Interviewer: How does a minibinder grip a strand surface that mixes hydrophobic and charged side chains? The target is a DUF4362 domain-containing protein from Bacillaceae.

Target: MKRKLMMGMNGFILCLGLAACNGTHKSNSAQTLPEYKPAVDDVIDTHGEVKNKSKFLTFLDHVKKGEPDQVRVVHYTTEGDPILHDLHYNGKEIYSTVDTRRDNFGDKKIYATICKTIVVTESNYVLTSCKDSTHDTSILTK

Starting binder: QALPDFFFSEELMEVAGDPESIQAFMAFSAAVRNDKPDLDPESRETLREMVKSEKFKSFMKKKYPDYYEELLSLLNQ

Designer: It begins with its second helix across those strands. All structures and binding outcomes here are computed, not measured.

Interviewer: Does the candidate Ala27Leu + Arg33Phe retain, exceed or fall short of the starting binding?

Designer: It falls far short in prediction, with no reliable pose. Binder Ala27 touches target Ile110, and binder Arg33 pairs with target Asp86. Added bulk or the lost charge could be responsible.

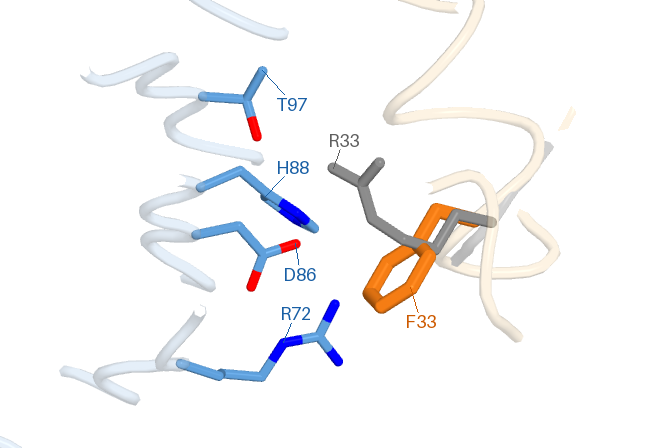
Arg33Phe overlaid on the earlier pose near target Arg72 and Asp86, with the old side chain gray, the new orange and target residues blue. Here and below, any dashes link polar atoms that lie close in one sampled model; the text counts only contacts that most of the models share.

Interviewer: Any penalty from Ala30Val?

Designer: A large predicted one, and no convincing pose. The binder's alanine nestles against target Thr97 and Ile110, where a branched side chain may not fit.

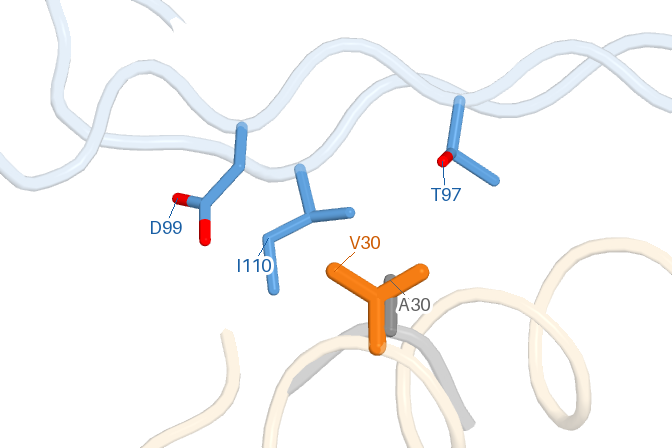
Ala30Val near target Thr97, Asp99 and Ile110.

Interviewer: What does Met13Tyr + Asp35Gly do?

Designer: Predicted binding strengthens, making this the incumbent. Where methionine only grazes the target, tyrosine rests on its Tyr95 and Ile114 and hydrogen-bonds to its Glu93. Glycine gives up a salt bridge to target Arg102, while binder Ala31 gains a backbone hydrogen bond to target Arg101. Either swap could carry the gain.

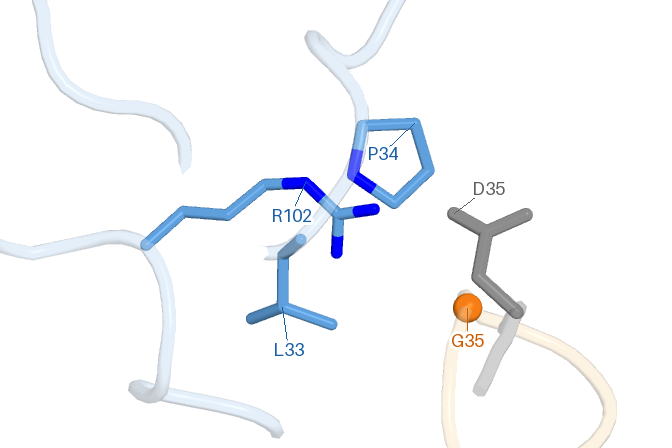
Asp35Gly near target Leu33, Pro34 and Arg102.

Interviewer: How does Ala27Val + Ser43Asn compare?

Designer: It exceeds the incumbent's predicted binding and replaces it. Valine keeps alanine's contact with target Ile110, perhaps filling the space better; binder position 43 has no lasting contact either way. The pose moves, and binder Asp40 gains a salt bridge to target Lys109, so credit is uncertain.

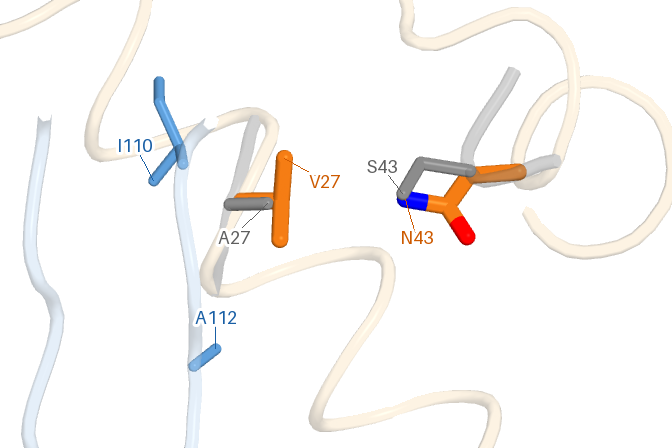
Ala27Val + Ser43Asn, with target Ile110 and Ala112.

Interviewer: Any cost to Phe8Val + Gln77Val?

Designer: Essentially none predicted, and no bonus, so the incumbent stays. In a shifted pose, binder Val8 loses the ring's contact with target His88 but keeps target Tyr95 and the backbone bond to target Asn90. Binder position 77 remains off the interface.

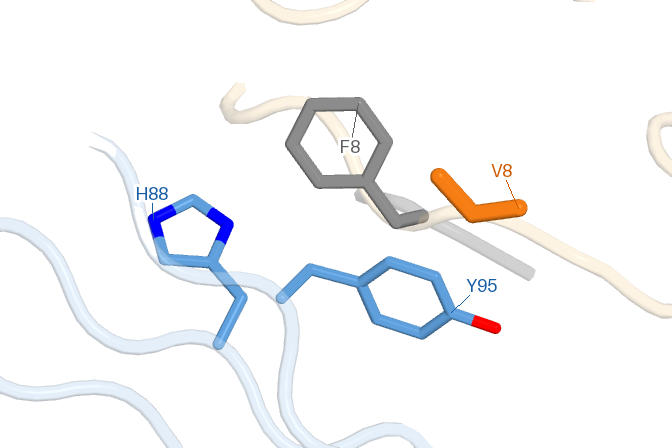
Phe8Val near target His88 and Tyr95.

Interviewer: What follows from Val27Ala + Gly35Asn?

Designer: Weaker predicted binding. Alanine still reaches target Ile110, with less hydrophobic surface to offer. Asparagine settles against target Pro34, and neighboring binder Lys36 loses its hold on target Leu33 and Arg101. The two effects cannot be separated.

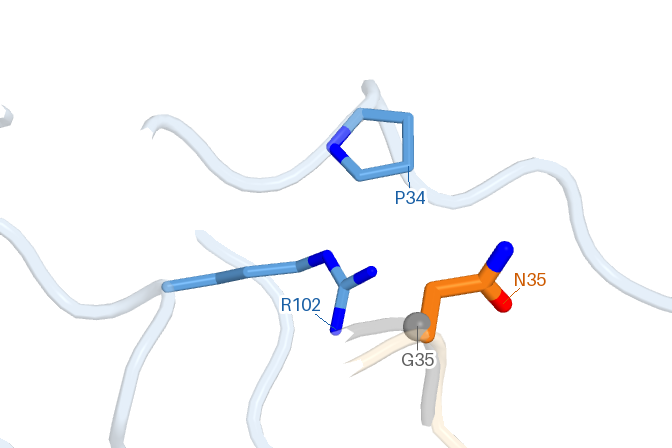
Gly35Asn near target Pro34 and Arg102.

Interviewer: Where does Met26Glu + Glu70Ala stand?

Designer: Far short of the incumbent in prediction, without a dependable pose. Binder Met26 lies among target Tyr95, Thr97, Ala112 and Ile114, while binder Glu70 has no stable contact. Burying a charge in that largely hydrophobic patch is the likelier problem.

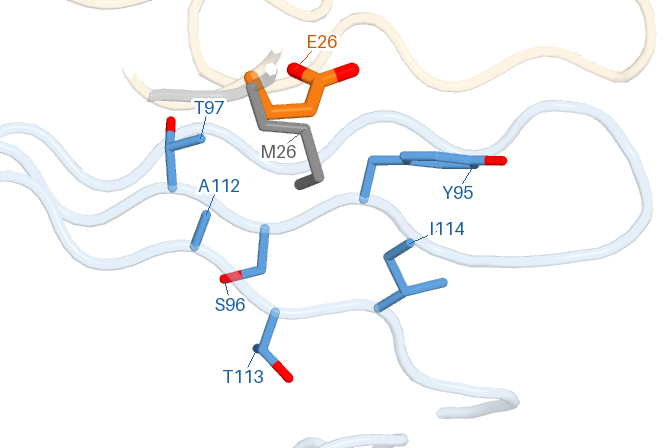
Met26Glu overlaid on the earlier pose near target Tyr95, Thr97, Ala112 and Ile114.

Interviewer: Is there a penalty for Glu10Ile?

Designer: Yes, a predicted one. Both side chains lean on target Lys92, but only glutamate can complement its charge, which may matter. Binder Asp5 also loses a hydrogen bond to target Gln70, and binder Asp40 its salt bridge.

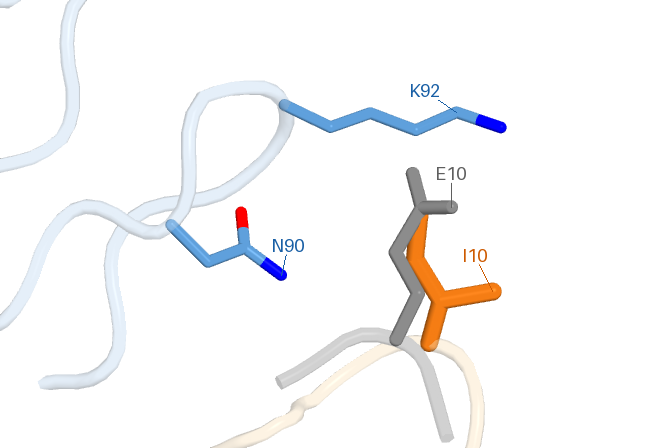
Glu10Ile near target Asn90 and Lys92.

Interviewer: What consequence does Lys36Leu have?

Designer: Modelled binding weakens. Leucine keeps the contact with target Leu33 and the backbone bond to target Arg101, but loses target Gln31. The pose moves, and binder Asp40 and Glu42 both lose salt bridges to target Lys109, so the cost may be indirect.

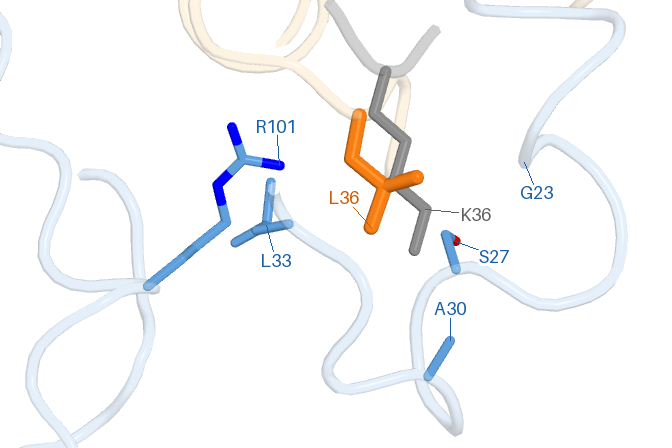
Lys36Leu near target Leu33 and Arg101, with the old binder overlaid on the new pose.

Interviewer: Does Ile22Ala retain the incumbent's binding?

Designer: It exceeds it in prediction and becomes the incumbent. Alanine gives up isoleucine's contact with target Ile114, yet backbone hydrogen bonds appear from binder Ser9 to target Tyr95 and from binder Gly35 to target Arg101. Some other contacts lapse, but less bulk may let the binder seat better.

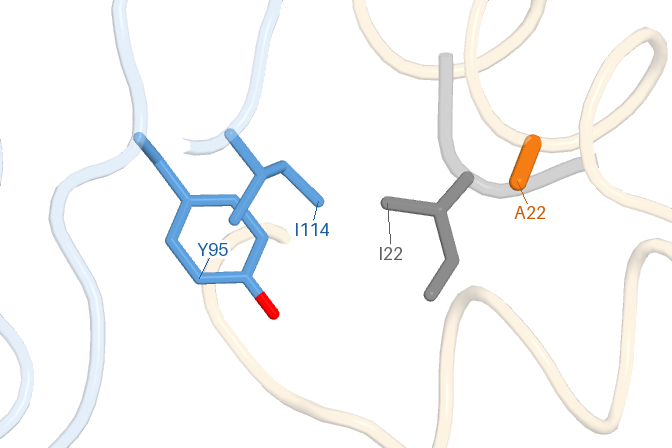
Ile22Ala near target Tyr95 and Ile114.

Interviewer: Any penalty from Ser9Asp + Gly35Asn?

Designer: A large one is predicted. Both of those new backbone bonds disappear: aspartate makes no lasting contact, and asparagine again meets target Pro34. The pose shifts, with binder Phe7 displacing Phe8 from target His88 and Tyr95. Both candidates containing Asn35 lose ground, though neither isolates it.

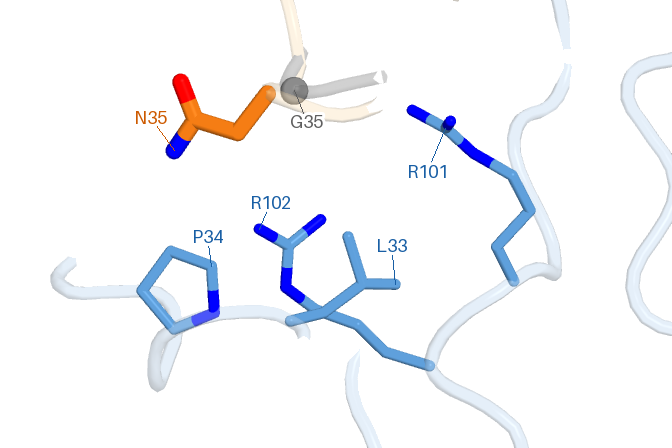
Gly35Asn near target Pro34, Arg101 and Arg102.

Interviewer: What happens with Phe8Leu + Ala31Leu?

Designer: Predicted binding becomes much weaker. Binder Leu8 loses all of phenylalanine's contacts, while binder Leu31 presses on target Arg101 and Ile110, which alanine only brushes. Since valine appears tolerated at 8, bulk at 31 may be shifting the pose, but that is inference.

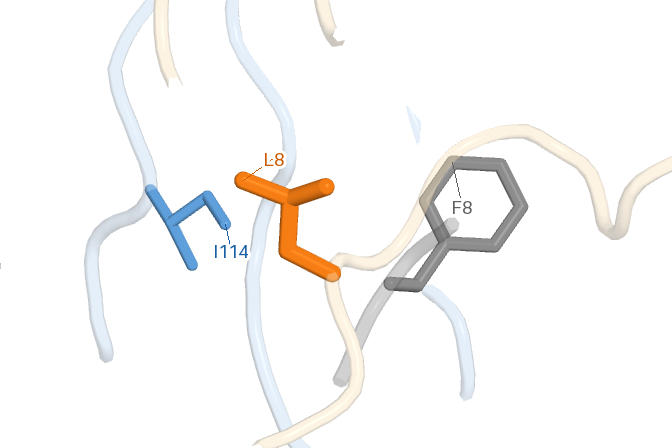
Phe8Leu with target Ile114, the old binder overlaid on the new pose.

Interviewer: How does Pro4Ala + Gln23Arg measure up?

Designer: It falls short in prediction. Binder Ala4 merely skims target His88, where proline has no steady contact. Arginine gains a salt bridge to target Asp132 and wider packing, but loses glutamine's hydrogen bond to the target's Ala112 backbone. The pose moves, suggesting that bond helps position the helix.

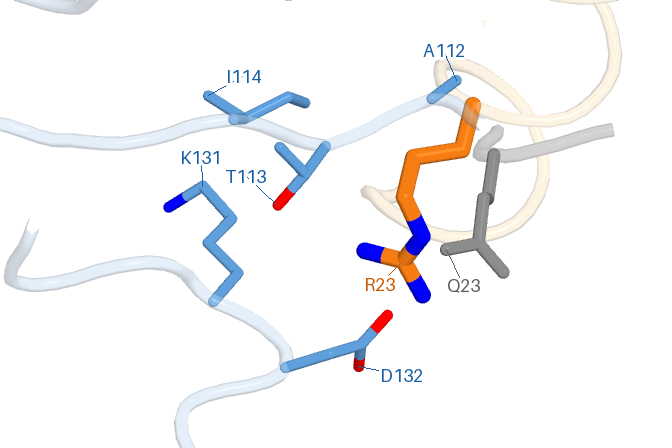
Gln23Arg near target Ala112, Ile114 and Asp132.

Interviewer: Does Arg33His carry a cost?

Designer: Yes, a predicted cost. Despite sitting near the like-charged target Arg72, the binder's arginine forms a salt bridge with target Asp86 and a hydrogen bond with target Thr97. Histidine, shorter and mostly neutral, makes neither, and the pose shifts.

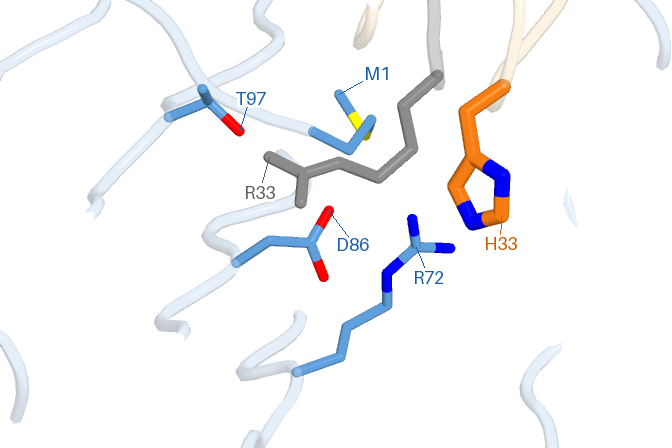
Arg33His near target Arg72, Asp86 and Thr97.

Interviewer: What is the effect of Lys57Arg?

Designer: Weaker predicted binding. Neither side chain steadily touches the target. The pose moves and binder Glu42 loses its salt bridge, but local contacts don't explain why.

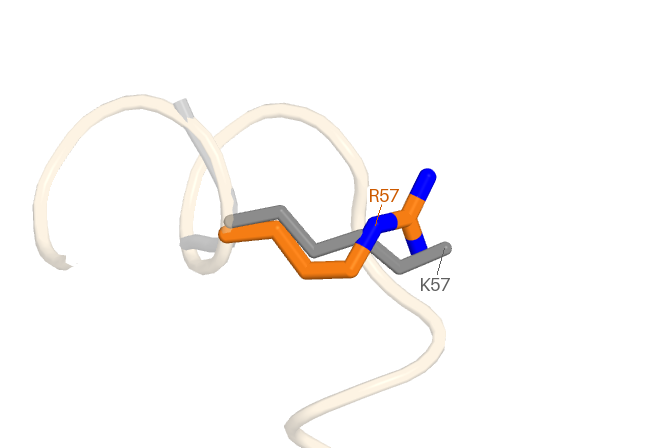
Lys57Arg with the old binder overlaid on the new pose and no target residue close enough to draw.

Interviewer: Does Ala30Val, on this incumbent, retain, exceed or fall short?

Designer: It falls far short in prediction. Valine keeps alanine's contacts with target Thr97 and Ile110, but binder Met26 loses target Ile114 and the loop's contacts rearrange. Both attempts suggest too little room here.

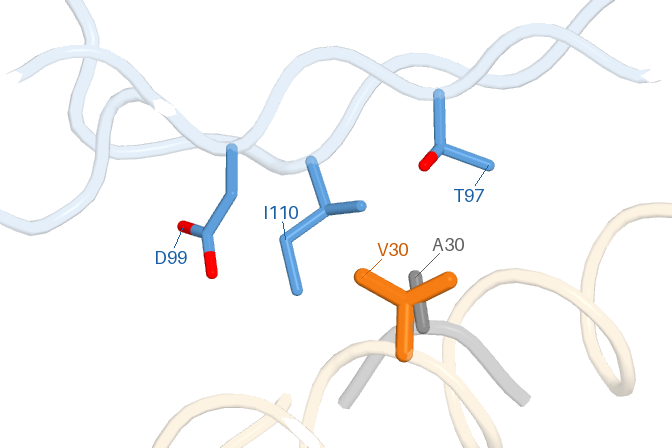
Ala30Val beside target Thr97, Asp99 and Ile110.

Interviewer: Which design comes out best?

Designer: The one carrying Met13Tyr + Ile22Ala + Ala27Val + Asp35Gly + Ser43Asn, predicted to bind far better than the start.

Final binder: QALPDFFFSEELYEVAGDPESAQAFMVFSAAVRNGKPDLDPENRETLREMVKSEKFKSFMKKKYPDYYEELLSLLNQ

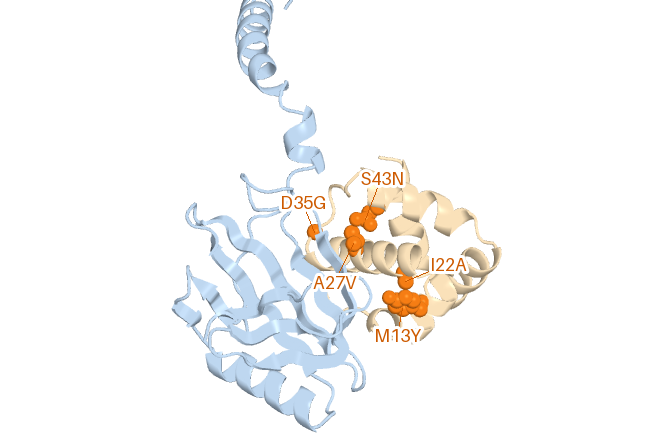
The final complex, with the target pale blue, the binder pale orange and side chains differing from the start as orange spheres.

Interviewer: What does this target want from a binder?

Designer: The predictions favor a closely fitted helix: hydrophobic Met26 on the target's Tyr95 and Ile114 patch, modest Val27 against target Ile110, and small alanines at binder positions 22 and 30. Around that core, binder Gln23 bonds to the target's Ala112 backbone, Arg33 pairs with target Asp86, and Asn34 bonds to target Arg72 and Asp99. Acidic Glu10 and Glu42 meet target Lys92 and Lys109.

At the edges, the favored binder has Phe8 and Tyr13 for packing, Ser9 and Gly35 for backbone bonds, and Lys36 retained. Avoid enlarging position 30 or shortening Arg33 and, more tentatively because those swaps come in pairs, avoid charge at 26, bulk at 31 and asparagine at 35.